Mutating a nanobody against a mucin-binding protein

The target is the mucin-binding protein of Limosilactobacillus mucosae.

Target sequence: LTSPTIAGYTPSEAVVKRSSNSDAEQGPTVPVIYTADAQKVHVQYIDGETDKLLRQDDLDGYTDETIPYSTAEGIKKFEGDGYELFKDNFPAGEKFDNDDKTDQTYTVIFKHHRENVDPNHSS

Starting nanobody, numbered sequentially along the chain: QVQLVESGGGVVQPGRSLRLSCAASGSIPNIVTMGWYRQAPGKQRELVASIKLLLGETNYADSVKGRFTISRDNSKNTMYLQMNSLKPEDTAVYYCYAILPYTEEDPDPESHSYWGQGTQVTVSS

The predicted pose of the binder on its target:
């Protein structure tokens, strides 16, 4: 008898492990405790004019935990370097998700209008 | 690893329309540019249209401006090329491409780009 699946959590008992051949010993007295799985978040600061990755901050935590992160420092740094904030896609109060197979990635996008560079190598 | 699959090519009469699709699949990191190139027989590959996904900026070759429109369905990682008022000179193999963010440590665009296998578009009576 397998423990129920809860996305982003791991049960303390994957299978009820009492070695009992008697139904009298299968009472519901063994609790199954679900522990939050490890999750990862990436915050990418990108020059949207050139597609250059300026900085990536990598964050580790657990399912449903509030991400202890603010983009304010990164925005201040790159604005001081001469960039203009175009869009901050990092949601306020964001939490680590429950998808063990994929990381959350958020972009903070800047403009830098020196010259407009086409991804095609043109004239 | 990103895989790009084009569809929607075919044979059409002049003045008609086609819509090309480019679906991205696999381990899809954060794509920042997508677009289309084409290559006609005996000619060099040329840019047709591109879109910078983060800023929403589009770019078109002069030969297709006003006739072709590039767009994206963000929920499906799919890019489209609507080709209206097709002319015989639009006959070519159309390739979609995608670019990932680059760093100063690896600034080579070819290290950060992915290409489809191509889809044939033929405009002829």
């Amino acid at each position: 008898l397998t423990s129920p699946t809860i996305a982003g959590y791991t049960p303390s008992e994957a299978v009820v492990k009492r070695s009992s051949n008697s139904d009298a010993e299968q009472g519901p007295t063994v609790p199954v405790i679900y522990t939050a799985d490890a999750q990862k978040v990436h915050v990418q600061y990108i020059d949207g004019e050139t597609d250059k990755l300026l900085r990536q901050d990598d964050l580790d935590g657990y399912t449903d935990e509030t991400i202890p992160y603010s983009t304010a420092e990164g925005i201040k740094k790159f604005e001081g370097d001469g960039y203009e904030l175009f869009k901050d896609n990092f949601p306020a109060g964001e939490k680590f998700d429950n998808d063990d197979k994929t990381d959350q990635t958020y972009t903070v996008i800047f403009k830098h209008h020196r010259e407009n560079v086409d991804p095609n190598h043109s004239s | 690893q990103v895989q790009l699959v084009e569809s929607g090519g075919g044979v059409v009469q002049p003045g008609r329309s086609l819509r090309l699709s480019c679906a991205a699949s696999g381990s899809i990191p954060n794509i920042v540019t997508m677009g289309w190139y084409r290559q006609a027989p005996g000619k060099q590959r040329e840019l047709v249209a591109s879109i910078k996904l983060l800023l929403g900026e589009t770019n078109y070759a002069d030969s297709v401006k006003g006739r072709f429109t590039i767009s994206r369905d963000n929920s499906k990682n799919t890019m489209y090329l609507q080709m209206n008022s097709l002319k015989p000179e639009d006959t070519a193999v159309y390739y979609c491409y995608a670019i990932l963010p680059y760093t100063e440590e690896d600034p080579d665009p070819e290290s950060h780009s992915y290409w489809g296998q191509g889809t044939q578009v033929t405009v002829s009576s």

All structures and effects here are computed, not measured, and come from comparing predicted interfaces.

Binder Lys52 forms a salt bridge with target Asp51, while binder Glu104 grazes target Lys52. Does mutating lysine 52 to isoleucine and glutamate 104 to isoleucine make a poorer binder? Prediction: yes, far poorer, so the starting design remains the incumbent. The mutant cannot be placed reliably on the target, though losing the salt bridge is a plausible cause.

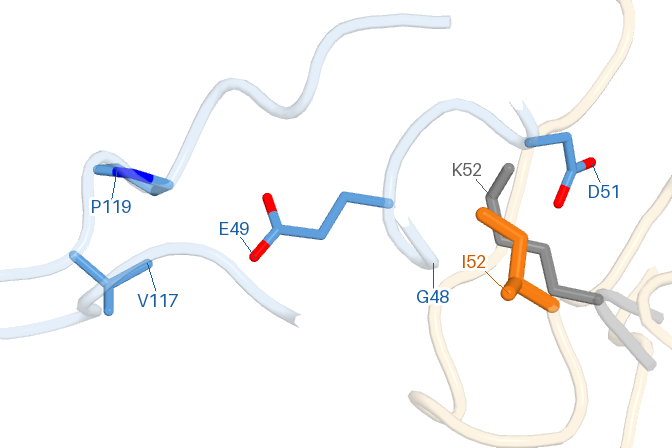
Lysine 52 to isoleucine near target Glu49 and Asp51, with the old side chain gray, the new orange and target residues blue. Dashes in these pictures mark polar contacts in a single prediction; the discussion ignores those that don't recur across predictions.

Binder Pro29 has no lasting contact, and Thr103 rests on target Leu53. Do proline 29 to glutamine and threonine 103 to tryptophan improve complementarity? Prediction: yes, binding improves, and both are kept. Gln29 finds no steady partner, but Trp103 spans target Leu53, Leu54, Arg55 and Gln56, and binder Pro101 meets target Ile46. The broad ring probably helps by covering more of that strand.

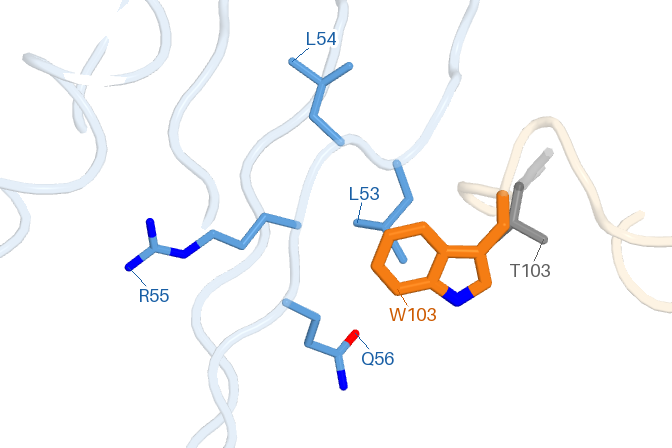
Threonine 103 to tryptophan beside target Leu53 through Gln56.

Binder Leu54 lies against target Ile46 and Ile109, while binder Ile99 skims target Asp51. Do leucine 54 to isoleucine and isoleucine 99 to arginine leave the target held more firmly? Prediction: yes, more firmly, making this mutant the incumbent. Ile54 contacts target Phe86, Lys87 and Ile109, and binder Asn30 and Val32 engage target Gln44 and Ile46, respectively. Arg99 hardly reaches target Asp51. Better hydrophobic fit or charge attraction could be responsible.

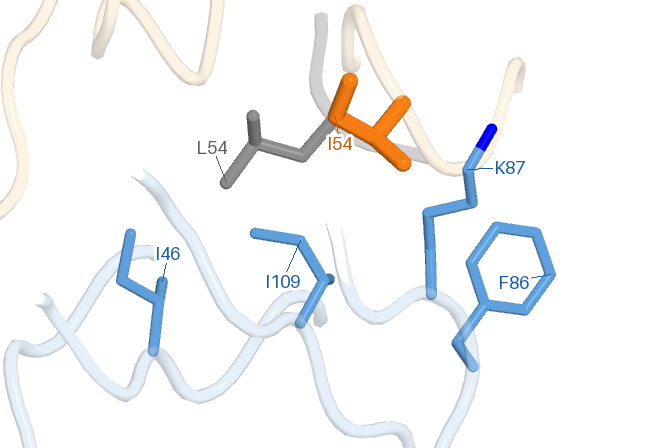
Leucine 54 to isoleucine among target Ile46, Phe86, Lys87 and Ile109.

Binder Gln29 now brushes target Thr105 and Thr107. Binder Tyr102 lies on target Asp51 and Lys52, pairing backbones with target Asp51 and Leu53. Do glutamine 29 to arginine and tyrosine 102 to asparagine leave affinity unchanged? Prediction: no, it increases, and both carry forward. Arg29 leans on target Tyr106, while Asn102 hydrogen-bonds to target Lys52 and keeps the backbone bond to target Leu53. Either new contact may help, as arginine often suits aromatic neighbors.

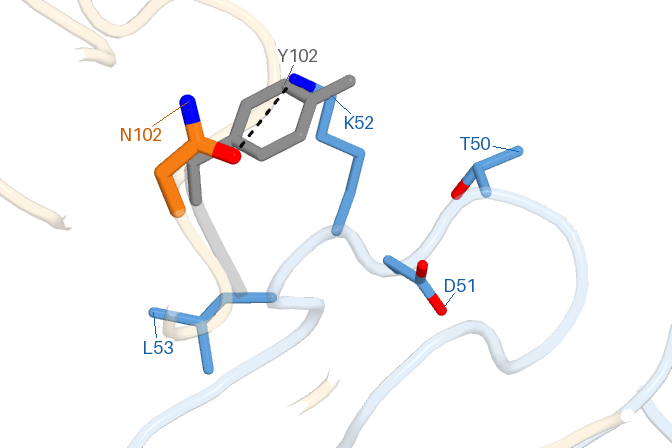
Tyrosine 102 to asparagine beside target Asp51, Lys52 and Leu53.

Binder Asn30 hydrogen-bonds to target Gln44 and touches target Thr105, while Trp103 covers target Leu53 through Gln56. Would asparagine 30 to aspartate and tryptophan 103 to phenylalanine hurt binding? Prediction: yes, badly, and the incumbent stays. Asp30 loses the hydrogen bond, Phe103 misses target Gln56, and binder Asn102 releases target Lys52. The amide, the larger ring or both may matter.

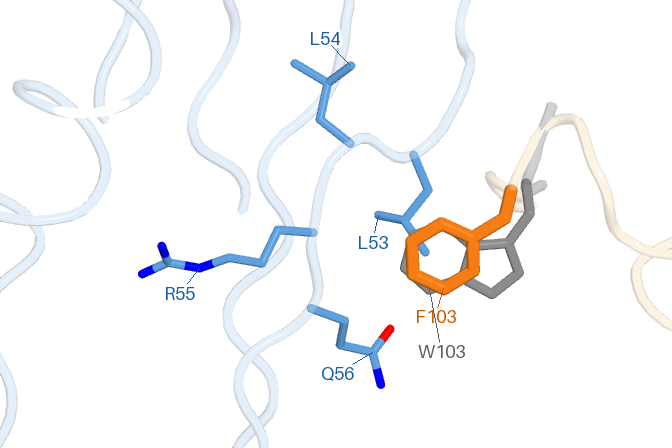
Tryptophan 103 to phenylalanine against target Leu53 through Gln56.

Binder Val32 touches target Asp51, and Ile54 sits among target Gly48, Phe86 and Ile109. Is the mutant with valine 32 to glycine and isoleucine 54 to tyrosine a poorer binder? Prediction: yes, much poorer, so it is dropped. Gly32 scarcely reaches target Asp51, and Tyr54 trades target Gly48 and Phe86 for Ile46. Glycine may loosen its loop, and tyrosine may be too bulky.

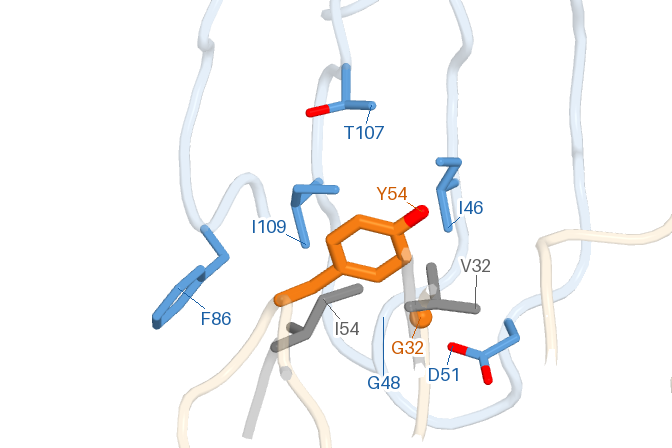
Valine 32 to glycine and isoleucine 54 to tyrosine near target Ile46, Asp51 and Phe86.

Starting from those same contacts, do valine 32 to alanine and isoleucine 54 to valine improve complementarity? Prediction: no, binding worsens, and neither is kept. Ala32 still touches target Asp51, but Val54 misses target Gly48, and binder Arg29 leaves target Tyr106. The smaller side chains probably fill the interface less well.

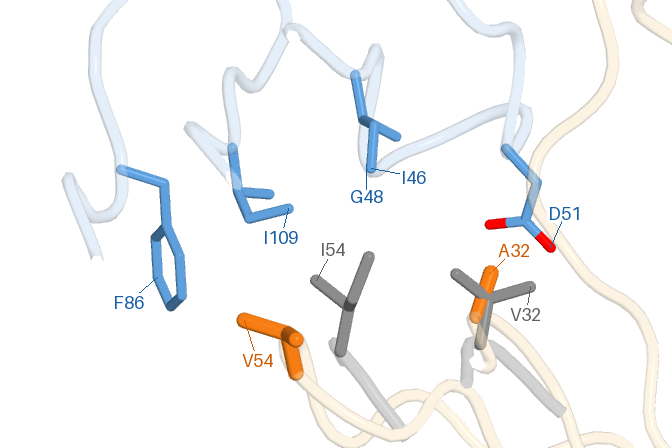
Valine 32 to alanine and isoleucine 54 to valine near target Gly48, Asp51 and Phe86.

Binder Pro101 rests on target Ile46 and Leu53, beside the stretch that Trp103 covers. Do proline 101 to leucine and tryptophan 103 to glycine hold the target more firmly? Prediction: no, far less firmly, and the incumbent stands. Leu101 keeps proline's partners and adds target Lys52, but Gly103 makes almost no contact. Losing the ring is a likely cost, possibly alongside lost loop stiffness.

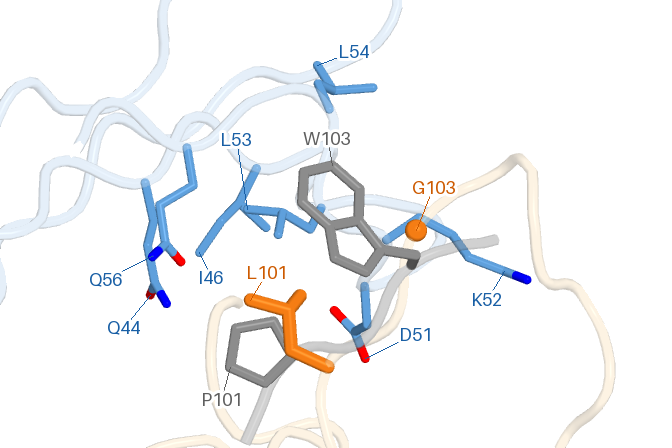
Proline 101 to leucine and tryptophan 103 to glycine near target Ile46, Leu53 and Gln56.

Binder Arg29 contacts target Tyr106, and Ile54 contacts target Gly48, Phe86 and Ile109. Do arginine 29 to serine and isoleucine 54 to leucine leave affinity intact? Prediction: no, it drops, so both are discarded. Ser29 instead hydrogen-bonds to the backbone of target Thr105, and Leu54 returns to target Ile46 and Ile109. These contacts apparently fail to replace the lost packing.

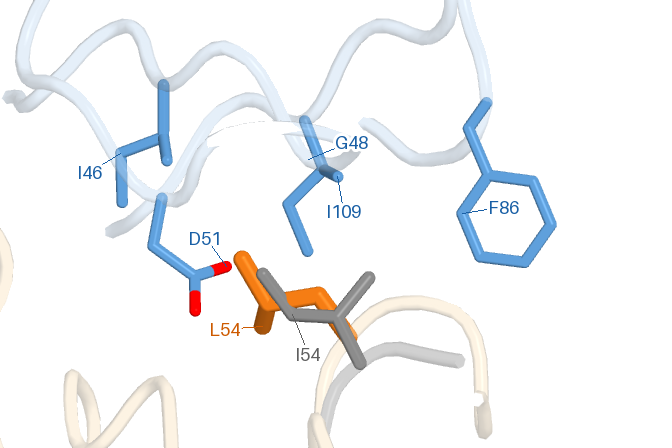
Isoleucine 54 to leucine among target Ile46, Phe86 and Ile109.

Binder Ser27 grazes target Thr102 and Asp103, and Arg29 lies on target Tyr106. Would serine 27 to valine and arginine 29 to isoleucine hurt binding? Prediction: yes, so the incumbent remains. Val27 settles on target Thr102, but Ile29 only brushes target Thr105 and Thr107. Giving up the tyrosine contact may outweigh the gain.

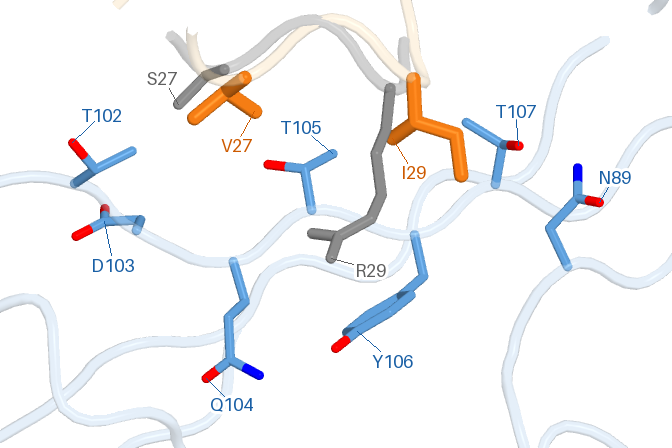
Serine 27 to valine and arginine 29 to isoleucine near target Thr102 through Thr107.

Binder Ile54 meets target Gly48, Phe86 and Ile109, whereas Glu104 only skims target Lys52. Do isoleucine 54 to valine and glutamate 104 to tyrosine give a poorer binder? Prediction: yes, and neither carries forward. Tyr104 stays peripheral, and Val54 again misses target Gly48, suggesting that isoleucine's extra carbon is useful.

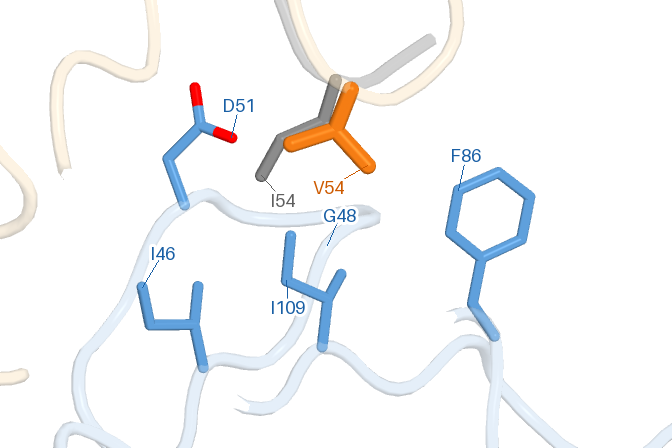
Isoleucine 54 to valine among target Gly48, Phe86 and Ile109.

Binder Trp103 lies along target Leu53 through Gln56, with Glu104 just reaching target Lys52. Do tryptophan 103 to serine and glutamate 104 to leucine improve the fit? Prediction: no, binding worsens greatly, and the incumbent holds. No trustworthy arrangement emerges to explain this, although little serine could hardly cover the same surface.

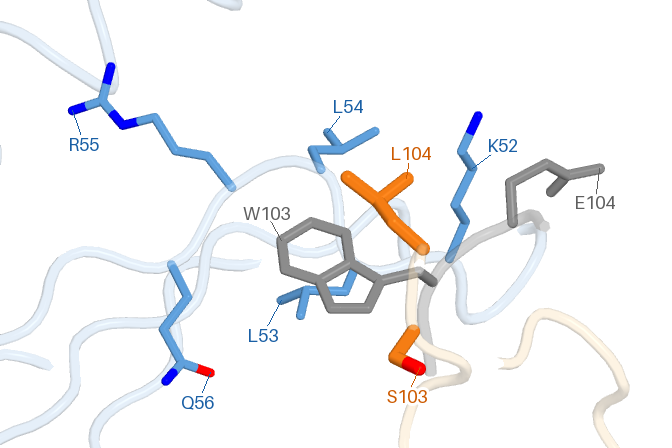
Tryptophan 103 to serine and glutamate 104 to leucine beside target Lys52 through Gln56.

Binder Arg29 touches target Tyr106, and Asn102 hydrogen-bonds to target Lys52 and the target Leu53 backbone. Do arginine 29 to lysine and asparagine 102 to proline give a firmer hold? Prediction: no, a much weaker one, so both are dropped. Lys29 has no stable partner, and Pro102 keeps only the backbone bond. Charge alone seems unable to preserve arginine's contact, and proline's side chain cannot hydrogen-bond.

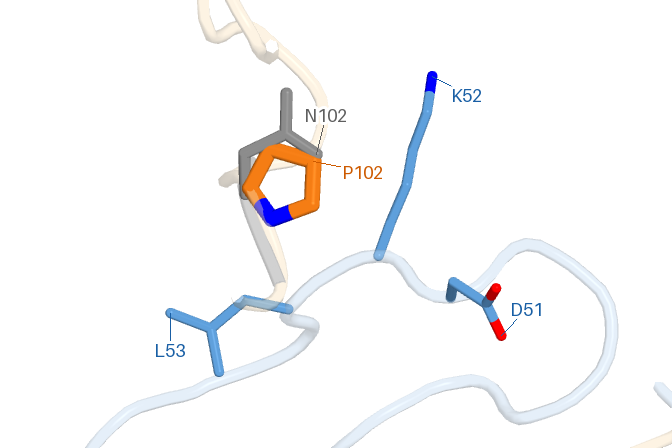
Asparagine 102 to proline beside target Asp51, Lys52 and Leu53.

Binder Thr33 lightly touches target Asp51, and Leu55 rests on target Glu49 and Phe86. Do threonine 33 to glutamate and leucine 55 to methionine leave affinity unchanged? Prediction: no, it increases, and this mutant becomes the incumbent. Met55 lies against target Gly48, and binder Lys52 regains its salt bridge with target Asp51. Glu33 puts a like charge near that aspartate, so the gain may come despite it.

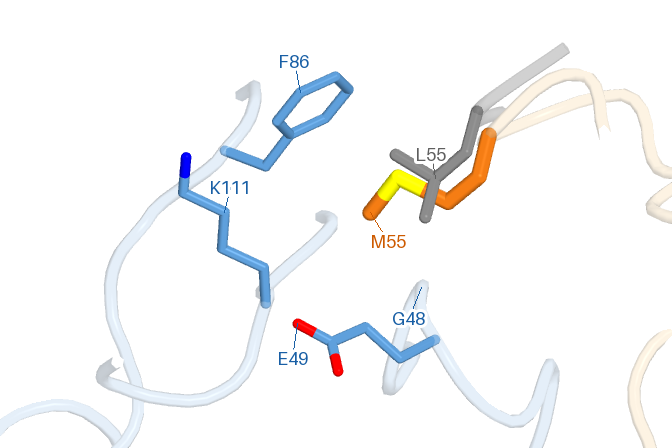
Leucine 55 to methionine near target Gly48, Glu49 and Phe86.

Binder Ser27 skims target Thr102, Asp103 and Thr105, while Ile54 still meets target Gly48, Phe86 and Ile109. Would serine 27 to glycine and isoleucine 54 to aspartate hurt binding? Prediction: yes, and neither is kept. Gly27 has no steady contact, and Asp54 retains only target Ile109. A carboxylate probably suits this hydrophobic patch poorly.

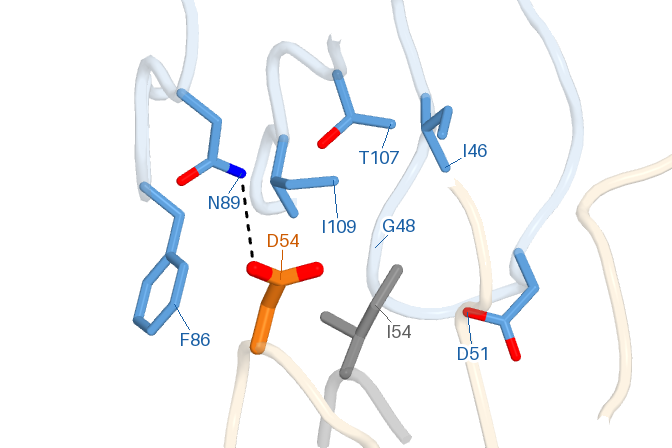
Isoleucine 54 to aspartate among target Gly48, Phe86 and Ile109.

Binder Ile54 occupies that same patch, and Pro101 touches target Ile46 and Leu53. Is the mutant with isoleucine 54 to asparagine and proline 101 to lysine a poorer binder? Prediction: yes, far poorer, leaving the incumbent in place. Its placement is too uncertain to read contacts from, but both mutations plausibly set polar groups against nonpolar surfaces.

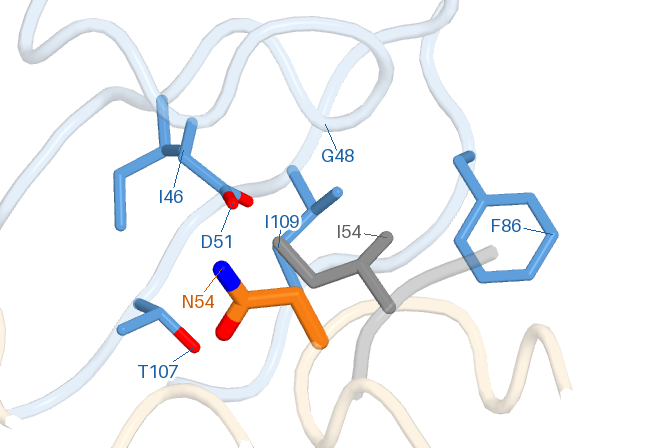
Isoleucine 54 to asparagine near target Ile46, Phe86 and Ile109.

The best design overall carries Arg29, Glu33, Ile54, Met55, Arg99, Asn102 and Trp103. Its interface is confidently modelled, and it is predicted to bind far better than the start.

Its sequence: QVQLVESGGGVVQPGRSLRLSCAASGSIRNIVEMGWYRQAPGKQRELVASIKLIMGETNYADSVKGRFTISRDNSKNTMYLQMNSLKPEDTAVYYCYARLPNWEEDPDPESHSYWGQGTQVTVSS

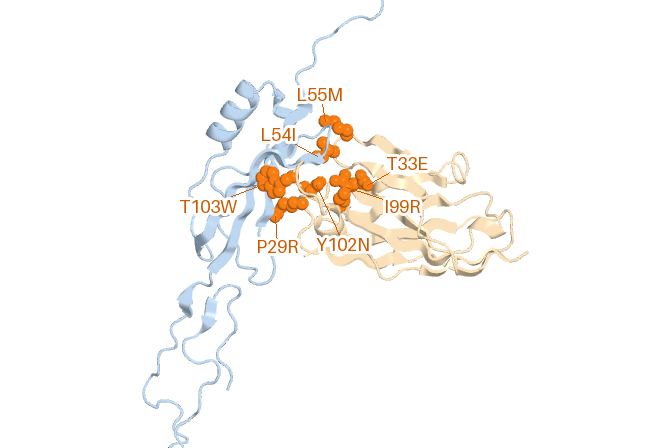
The final complex, with the target pale blue, the binder pale orange and side chains that differ from the start as orange spheres.

The predictions favor a broad aromatic side chain, tryptophan, at binder position 103 over target Leu53 through Gln56, and isoleucine at 54 against target Gly48, Phe86 and Ile109. Binder Pro101 and Met55 add nonpolar packing. Binder Asn102 pairs backbones with target Leu53, Asn30 offers an amide to target Gln44, and Arg29 lies on target Thr105 and Tyr106. Target Asp51 takes salt bridges from binder Lys52 and Arg99 and packing from binder Val32.

Because the mutations came in pairs, these individual preferences are inferences. With that caution, the predictions argue against shrinking binder residues 103 or 32, making 54 smaller, bulkier or polar, removing the positive charge at 52, or replacing Arg29, Asn30 or Pro101.